Interviewer: How does a nanobody grip a patch of helices and a glycine-rich loop, where nonpolar side chains lie among charged ones? That is the problem posed by our target, a DUF4375 domain-containing protein from Planococcus.

The target sequence, possibly one domain of the protein, is: MTADDIWNAMVDLISGMDYPTGDAVKDEAFLLFQFHSAMEGGGHESFLNLFEEDIEKVGPSTFFHGLIQSLIRIGGAAYAEIEKKYGLPLWQGYKALEEGGLEEEAFYVLIEKADKKYTALDPQMDRLLKTYFEELYGKRGSS

The starting nanobody, numbered sequentially rather than by an antibody scheme, is: DVQLVESGGGLVQPGGSLRLSCAASESLSEDSITAWYRQGPGEQRELVAVIFDLDLTIYADSVKGRFTISRDNAKNMVYLLMSNLRPEDTAVYYCNRSANGPWGQGTQVTVSS

This is the structural model for those sequences.
Amino acid sequence: MTADDIWNAMVDLISGMDYPTGDAVKDEAFLLFQFHSAMEGGGHESFLNLFEEDIEKVGPSTFFHGLIQSLIRIGGAAYAEIEKKYGLPLWQGYKALEEGGLEEEAFYVLIEKADKKYTALDPQMDRLLKTYFEELYGKRGSS
Amino acid sequence: DVQLVESGGGLVQPGGSLRLSCAASESLSEDSITAWYRQGPGEQRELVAVIFDLDLTIYADSVKGRFTISRDNAKNMVYLLMSNLRPEDTAVYYCNRSANGPWGQGTQVTVSS
């Protein structure tokens, strides 16, 4: 099974999920895949847009703690440090902007700071996720 | 609603320092943002500094490196430490949790030789 086959299988699995499922393994895989996809497409703002309802439902402190722990588990400590520093402030700014409590430019300065740190680590996330999905998919599909 | 009251303004010479205080009537939640704004004579109100959750801070370019926003949650206080003040920093300074108001009376800072 090639790396492309594993990635495509994970895309198929993720696309069929009704997140959150309550299955810790599936939910972590979904979160990490969608985090990476959103960060590649539009940075932290794209990620916040994608997970806004879930963050509200779970609570921002709990949600970002979970993301941070998942990043650490896959060997992404540097990514975890970014989210540890910026996650809650970014959420706070995102909600404040929606309510008119923050100037738009101030929020995007914060976004730019966090996104710059994230992209400085490229392409480590691709490698970390590839390894993570290979291990996850290999356990399920190996004979 | 939390009430915010500004204090600490005054007359100071160029190059001087002041610390402004923003007193909250009750504890601020971790979801609250506090910001300092200023309005000079005949000018529109402008953002000066913001403090977010986890004490992450953002500054207007005009004050970066000279001003420091901070908070003391035990005292329900947010501060603006202003250093190396210039005549163009002359303004009424406001603290607020919302860009839309309501606004307090503010505290006047005048930088004059």

Designer: Every structure and binding verdict here comes from computation, not experiment. In the starting model, the binder's CDR2 lies against the target's helices, CDR1 meets target Q92, and CDR3 sits by the loop from target G100 to E103. Each mutant is compared with the working design, the best so far.

Interviewer: Take S98I. Binder S98, in CDR3, only grazes target G100 and G101. Should we consider this a predicted downgrade?

Designer: Yes, a downgrade, and the mutant has no reliable docked position. A branched side chain may be awkward beside that loop, though such faint contacts explain little.

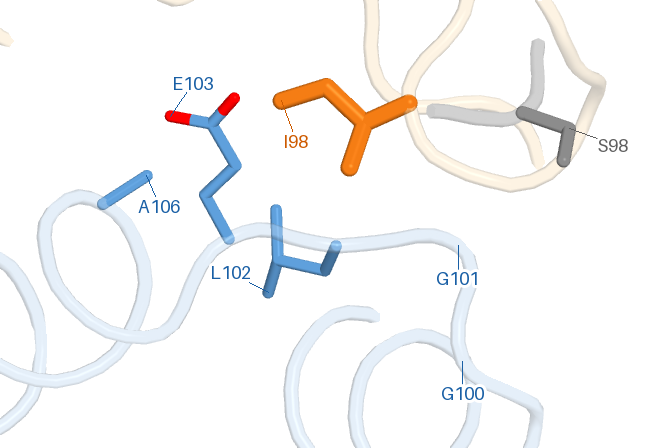
S98I near target G100, G101, L102, E103 and A106, with the old side chain gray, the new one orange and target residues blue. Here and below, any dashes link polar atoms that lie close in one sampled model; the text counts only contacts that most of the models share.

Interviewer: Next door in CDR3, A99 brushes target G100, G101 and E103. Does A99W enhance predicted binding?

Designer: No, it is greatly diminished, and the placement becomes uncertain. Tryptophan's broad, rigid ring may be hard to fit against the loop.

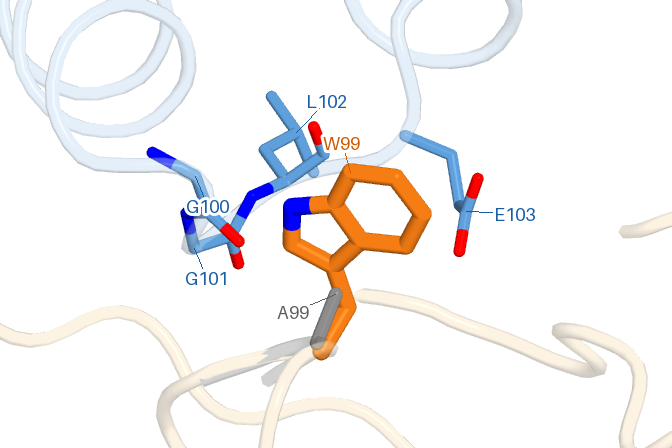
A99W laid onto the earlier design's pose, with target G100 to E103.

Interviewer: Binder F52, in CDR2, rests against target P89, G93, L102 and L110. Assume F52R is introduced. Is binding predicted to drop?

Designer: Yes, steeply, with no trustworthy binding arrangement. Glycine has no side chain, so G93 probably leaves a hollow among nonpolar neighbours that suits a flat ring. Arginine gives up that shape and brings a charge.

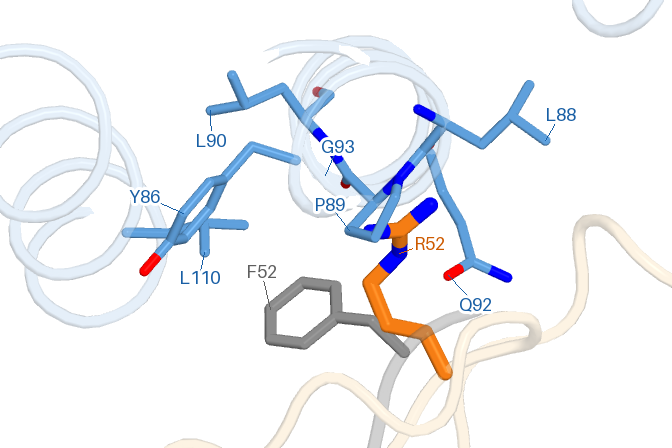
F52R laid onto the earlier design's pose, with target residues including P89, G93 and L110.

Interviewer: In CDR1, the backbone of S32 hydrogen-bonds to target Q92. After S32E, does predicted binding go down?

Designer: No, it stays about level. The nanobody docks differently, however, and E32 finds no consistent partner, so a similar result need not mean a similar interface. We keep serine.

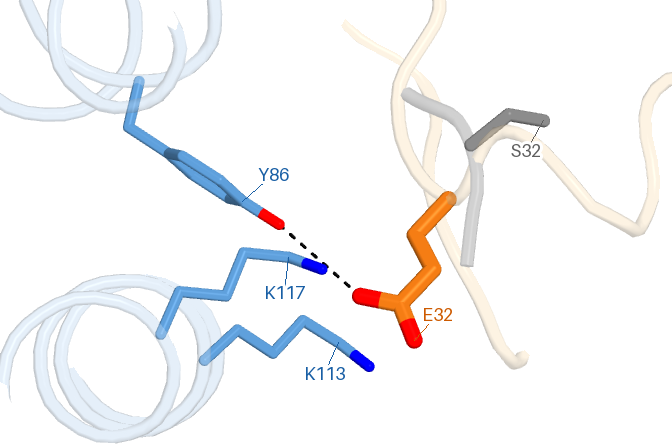
S32E with the old binder laid onto the new pose, near target Y86, K113 and K117.

Interviewer: Binder L56, in CDR2, touches target K85, Y86, P89 and L110. Does L56Q count as a downgrade in the predictions?

Designer: Yes, it does, and the docking is no longer dependable. That surface offers mostly rings and hydrocarbon, so glutamine's amide would likely shed water without finding hydrogen bonds in return.

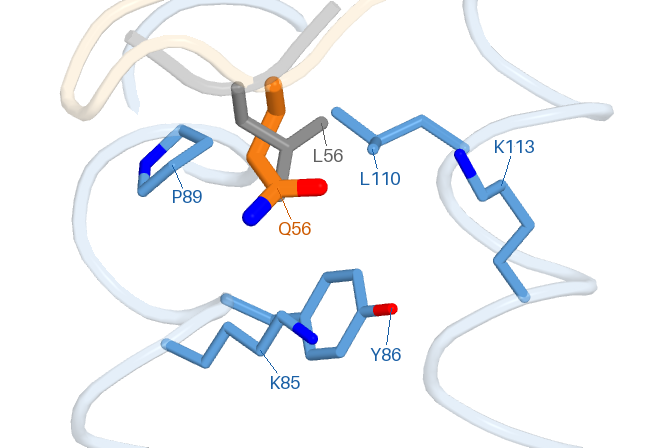
L56Q beside target K85, Y86, P89, L110 and K113.

Interviewer: Back to binder F52 and its contacts with target P89, G93, L102 and L110. Is computed binding enhanced by F52M?

Designer: No, it is sharply diminished, with no clear way to dock. Methionine is nonpolar but flexible and without a ring, which suggests that greasiness alone is insufficient here.

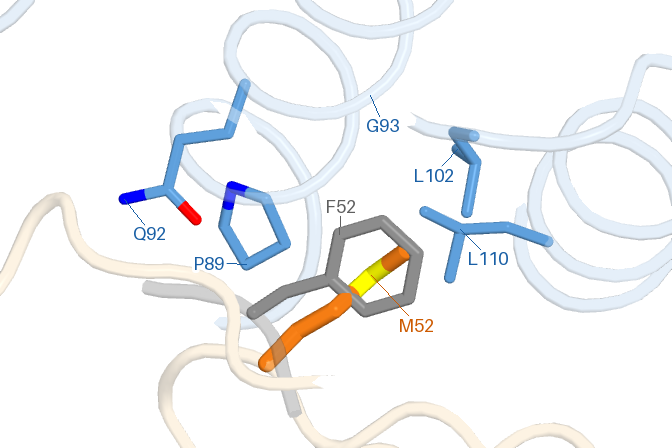
F52M among target P89, Q92, G93, L102 and L110.

Interviewer: Binder I58, at the end of CDR2, leans on target A106 and V109. Suppose we make I58V. Is binding predicted to drop?

Designer: No, it's predicted to rise, and this mutant becomes the working design. V58 keeps both contacts. Elsewhere, the backbone of binder T57 gains a hydrogen bond to target K113, and binder A99 forms a backbone-to-backbone bond with target G101. Losing one carbon may let the nanobody settle more snugly.

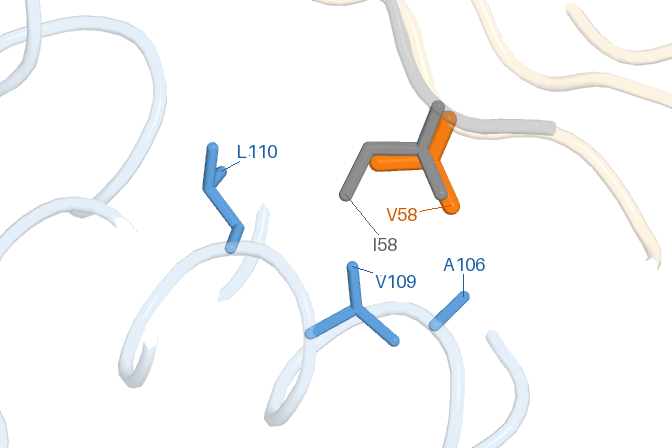
I58V against target A106, V109 and L110.

Interviewer: So T57, in CDR2, now bonds to target K113 through its backbone. With T57Y, does modelled binding go down?

Designer: Yes, a long way, and the complex is poorly defined. The contacts don't explain it, since tyrosine has the same backbone groups. Perhaps threonine helps hold CDR2 in shape.

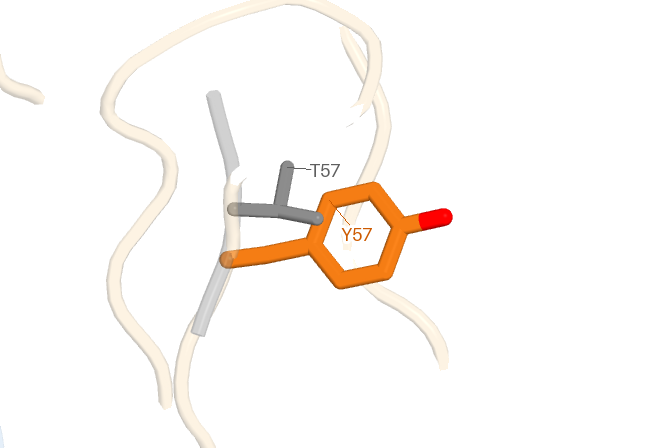
T57Y, with no target residue close enough to be drawn.

Interviewer: Binder S98 now just skims target G101. Is S98D a predicted downgrade from the working design?

Designer: Yes, a severe one, without a credible placement. A nonpolar and an acidic replacement have both fared worse, so serine may matter for its small size or for shaping CDR3.

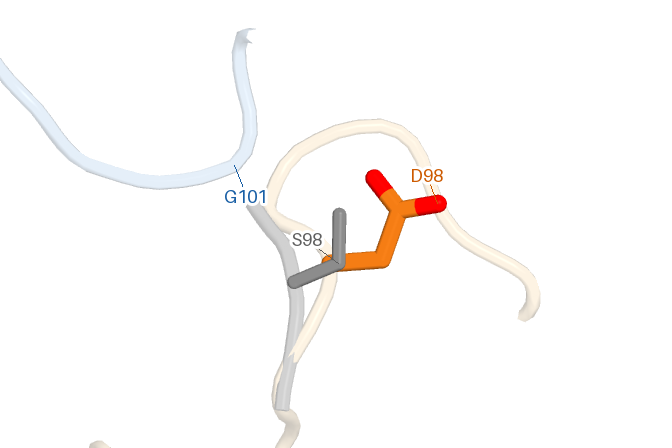
S98D laid onto the earlier design's pose, near target G101.

Interviewer: Binder L56 currently touches target Y86, P89 and L110. Does L56V enhance predicted binding?

Designer: Yes, it is enhanced, and the swap joins I58V in the working design. V56 holds on to target Y86 and P89, while binder V58 picks up the contact with L110. Unlike glutamine, valine keeps the position nonpolar, and its shorter reach may let the two neighbours share the surface better.

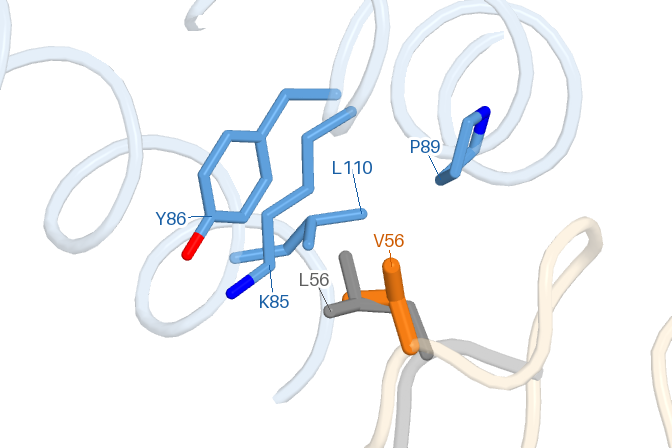
L56V beside target K85, Y86, P89 and L110.

Interviewer: Binder L54, also in CDR2, lies against target P89. If L54D is introduced, is binding predicted to drop?

Designer: Yes, heavily, and no convincing complex emerges. Target K84 and K85 are nearby, but leucine's actual partner is a proline ring. Pressing a carboxylate against it probably costs more than those lysines can repay.

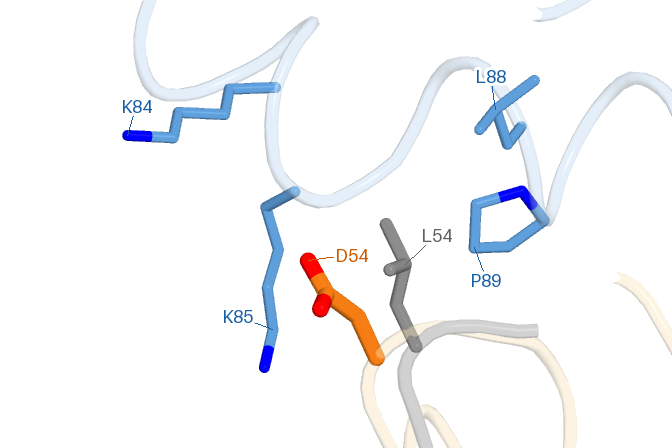
L54D near target K84, K85, L88 and P89.

Interviewer: Binder D31, in CDR1, makes a backbone hydrogen bond to target Q92. After D31E, does computed binding fall?

Designer: No, it stays roughly level. E31 makes the same bond, as one might expect when the backbone does the work and the charge is unchanged. Aspartate stays.

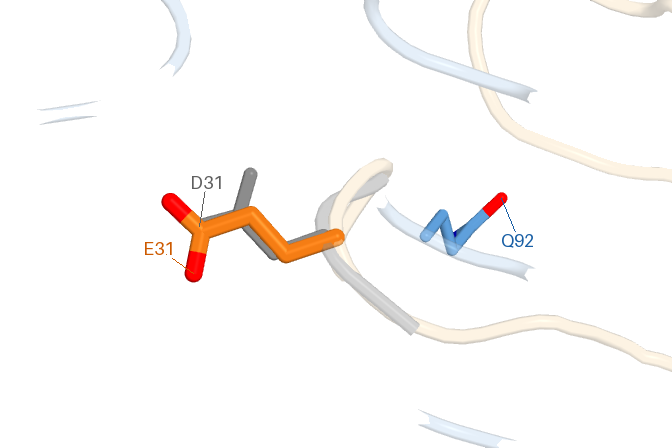
D31E next to target Q92.

Interviewer: In CDR3, binder N100 hydrogen-bonds to the backbone of target E99 and G100. Should N100L be considered a predicted downgrade?

Designer: Yes, a large one, and the binder's position becomes doubtful. Leucine is similar in size but its side chain cannot hydrogen-bond, so it likely leaves those backbone groups without a partner.

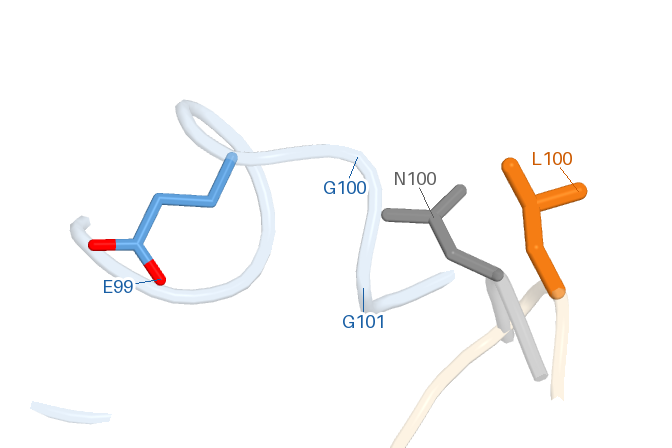
N100L laid onto the earlier design's pose, with target E99, G100 and G101.

Interviewer: Binder A99 now touches target G101 and shares a backbone hydrogen bond with it. Is modelled binding enhanced by A99K?

Designer: Yes, enhanced, so the working design takes this swap too. K99 keeps the bond and lies along target G100, G101 and L102. A slender, flexible chain can apparently follow the loop where tryptophan's ring cannot. Its positive charge may also suit this acidic neighbourhood, although this model shows no salt bridge from it.

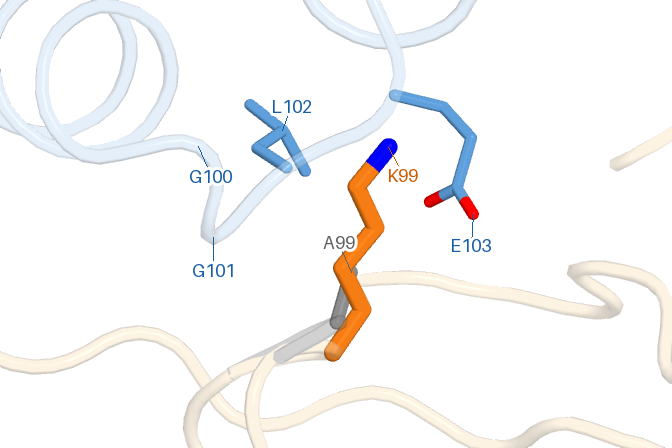
A99K along target G100 to E103.

Interviewer: Binder F52 still sits among target P89, G93, L102 and L110. Assume we try F52L. Is binding predicted to drop?

Designer: Yes, drastically, with the docking left unresolved. Leucine is hydrophobic, but smaller and not flat. Together with arginine and methionine, it points to a need for the aromatic ring's shape.

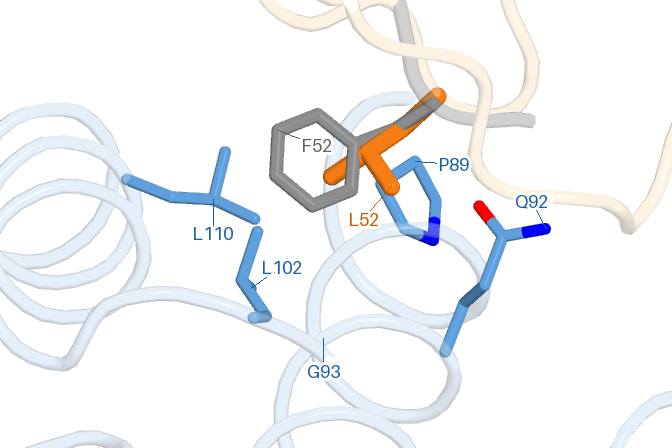
F52L laid onto the earlier design's pose, with target P89, Q92, G93, L102 and L110.

Interviewer: Binder D53, in CDR2, has a backbone hydrogen bond to target Q92. After D53I, does predicted binding go down?

Designer: No, it goes up, and the swap is kept. I53 retains the bond and nestles against target L88, P89 and Q92, probably covering nonpolar surface that aspartate suits poorly. Elsewhere, binder K99 gains a salt bridge with target E103. In the framework, L47 reaches target A106, while Y37 loses a hydrogen bond to target E103. The benefit may therefore not be entirely local.

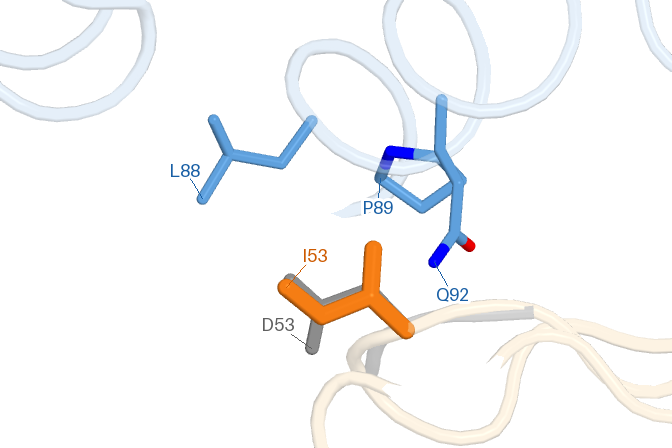
D53I against target L88, P89 and Q92.

Interviewer: Which design comes out best overall?

Designer: The one carrying D53I, L56V, I58V and A99K. It is predicted to bind far better than the start, and its interface is modelled with confidence.

Its sequence is: DVQLVESGGGLVQPGGSLRLSCAASESLSEDSITAWYRQGPGEQRELVAVIFILDVTVYADSVKGRFTISRDNAKNMVYLLMSNLRPEDTAVYYCNRSKNGPWGQGTQVTVSS

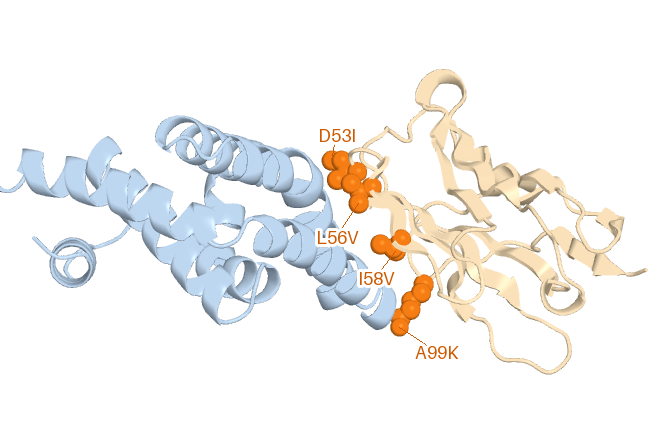
The final complex, with the target pale blue, the binder pale orange and the side chains that differ from the start as orange spheres.

Interviewer: What does this target want from a binder?

Designer: The predictions favor a nonpolar CDR2 built around F52, whose ring meets target P89, G93, L102 and L110. They favor isoleucine at binder position 53 and leucine at 54, covering target L88 and P89. Compact valines suit positions 56 and 58, the first by target Y86 and P89, the second by A106, V109 and L110.

Around that core, they favor polar anchors. Backbone bonds run from binder D31 and I53 to target Q92, and from binder T57 to target K113. In CDR3, a flexible lysine at 99 follows the target's loop and pairs with E103, while N100 hydrogen-bonds to the loop's edge.

They argue against giving up the ring at binder position 52, putting an acid at 54 or an amide at 56, placing bulky rings at 57 or 99, and making 100 nonpolar. They also favor keeping the small serine at 98, however little of the target it touches.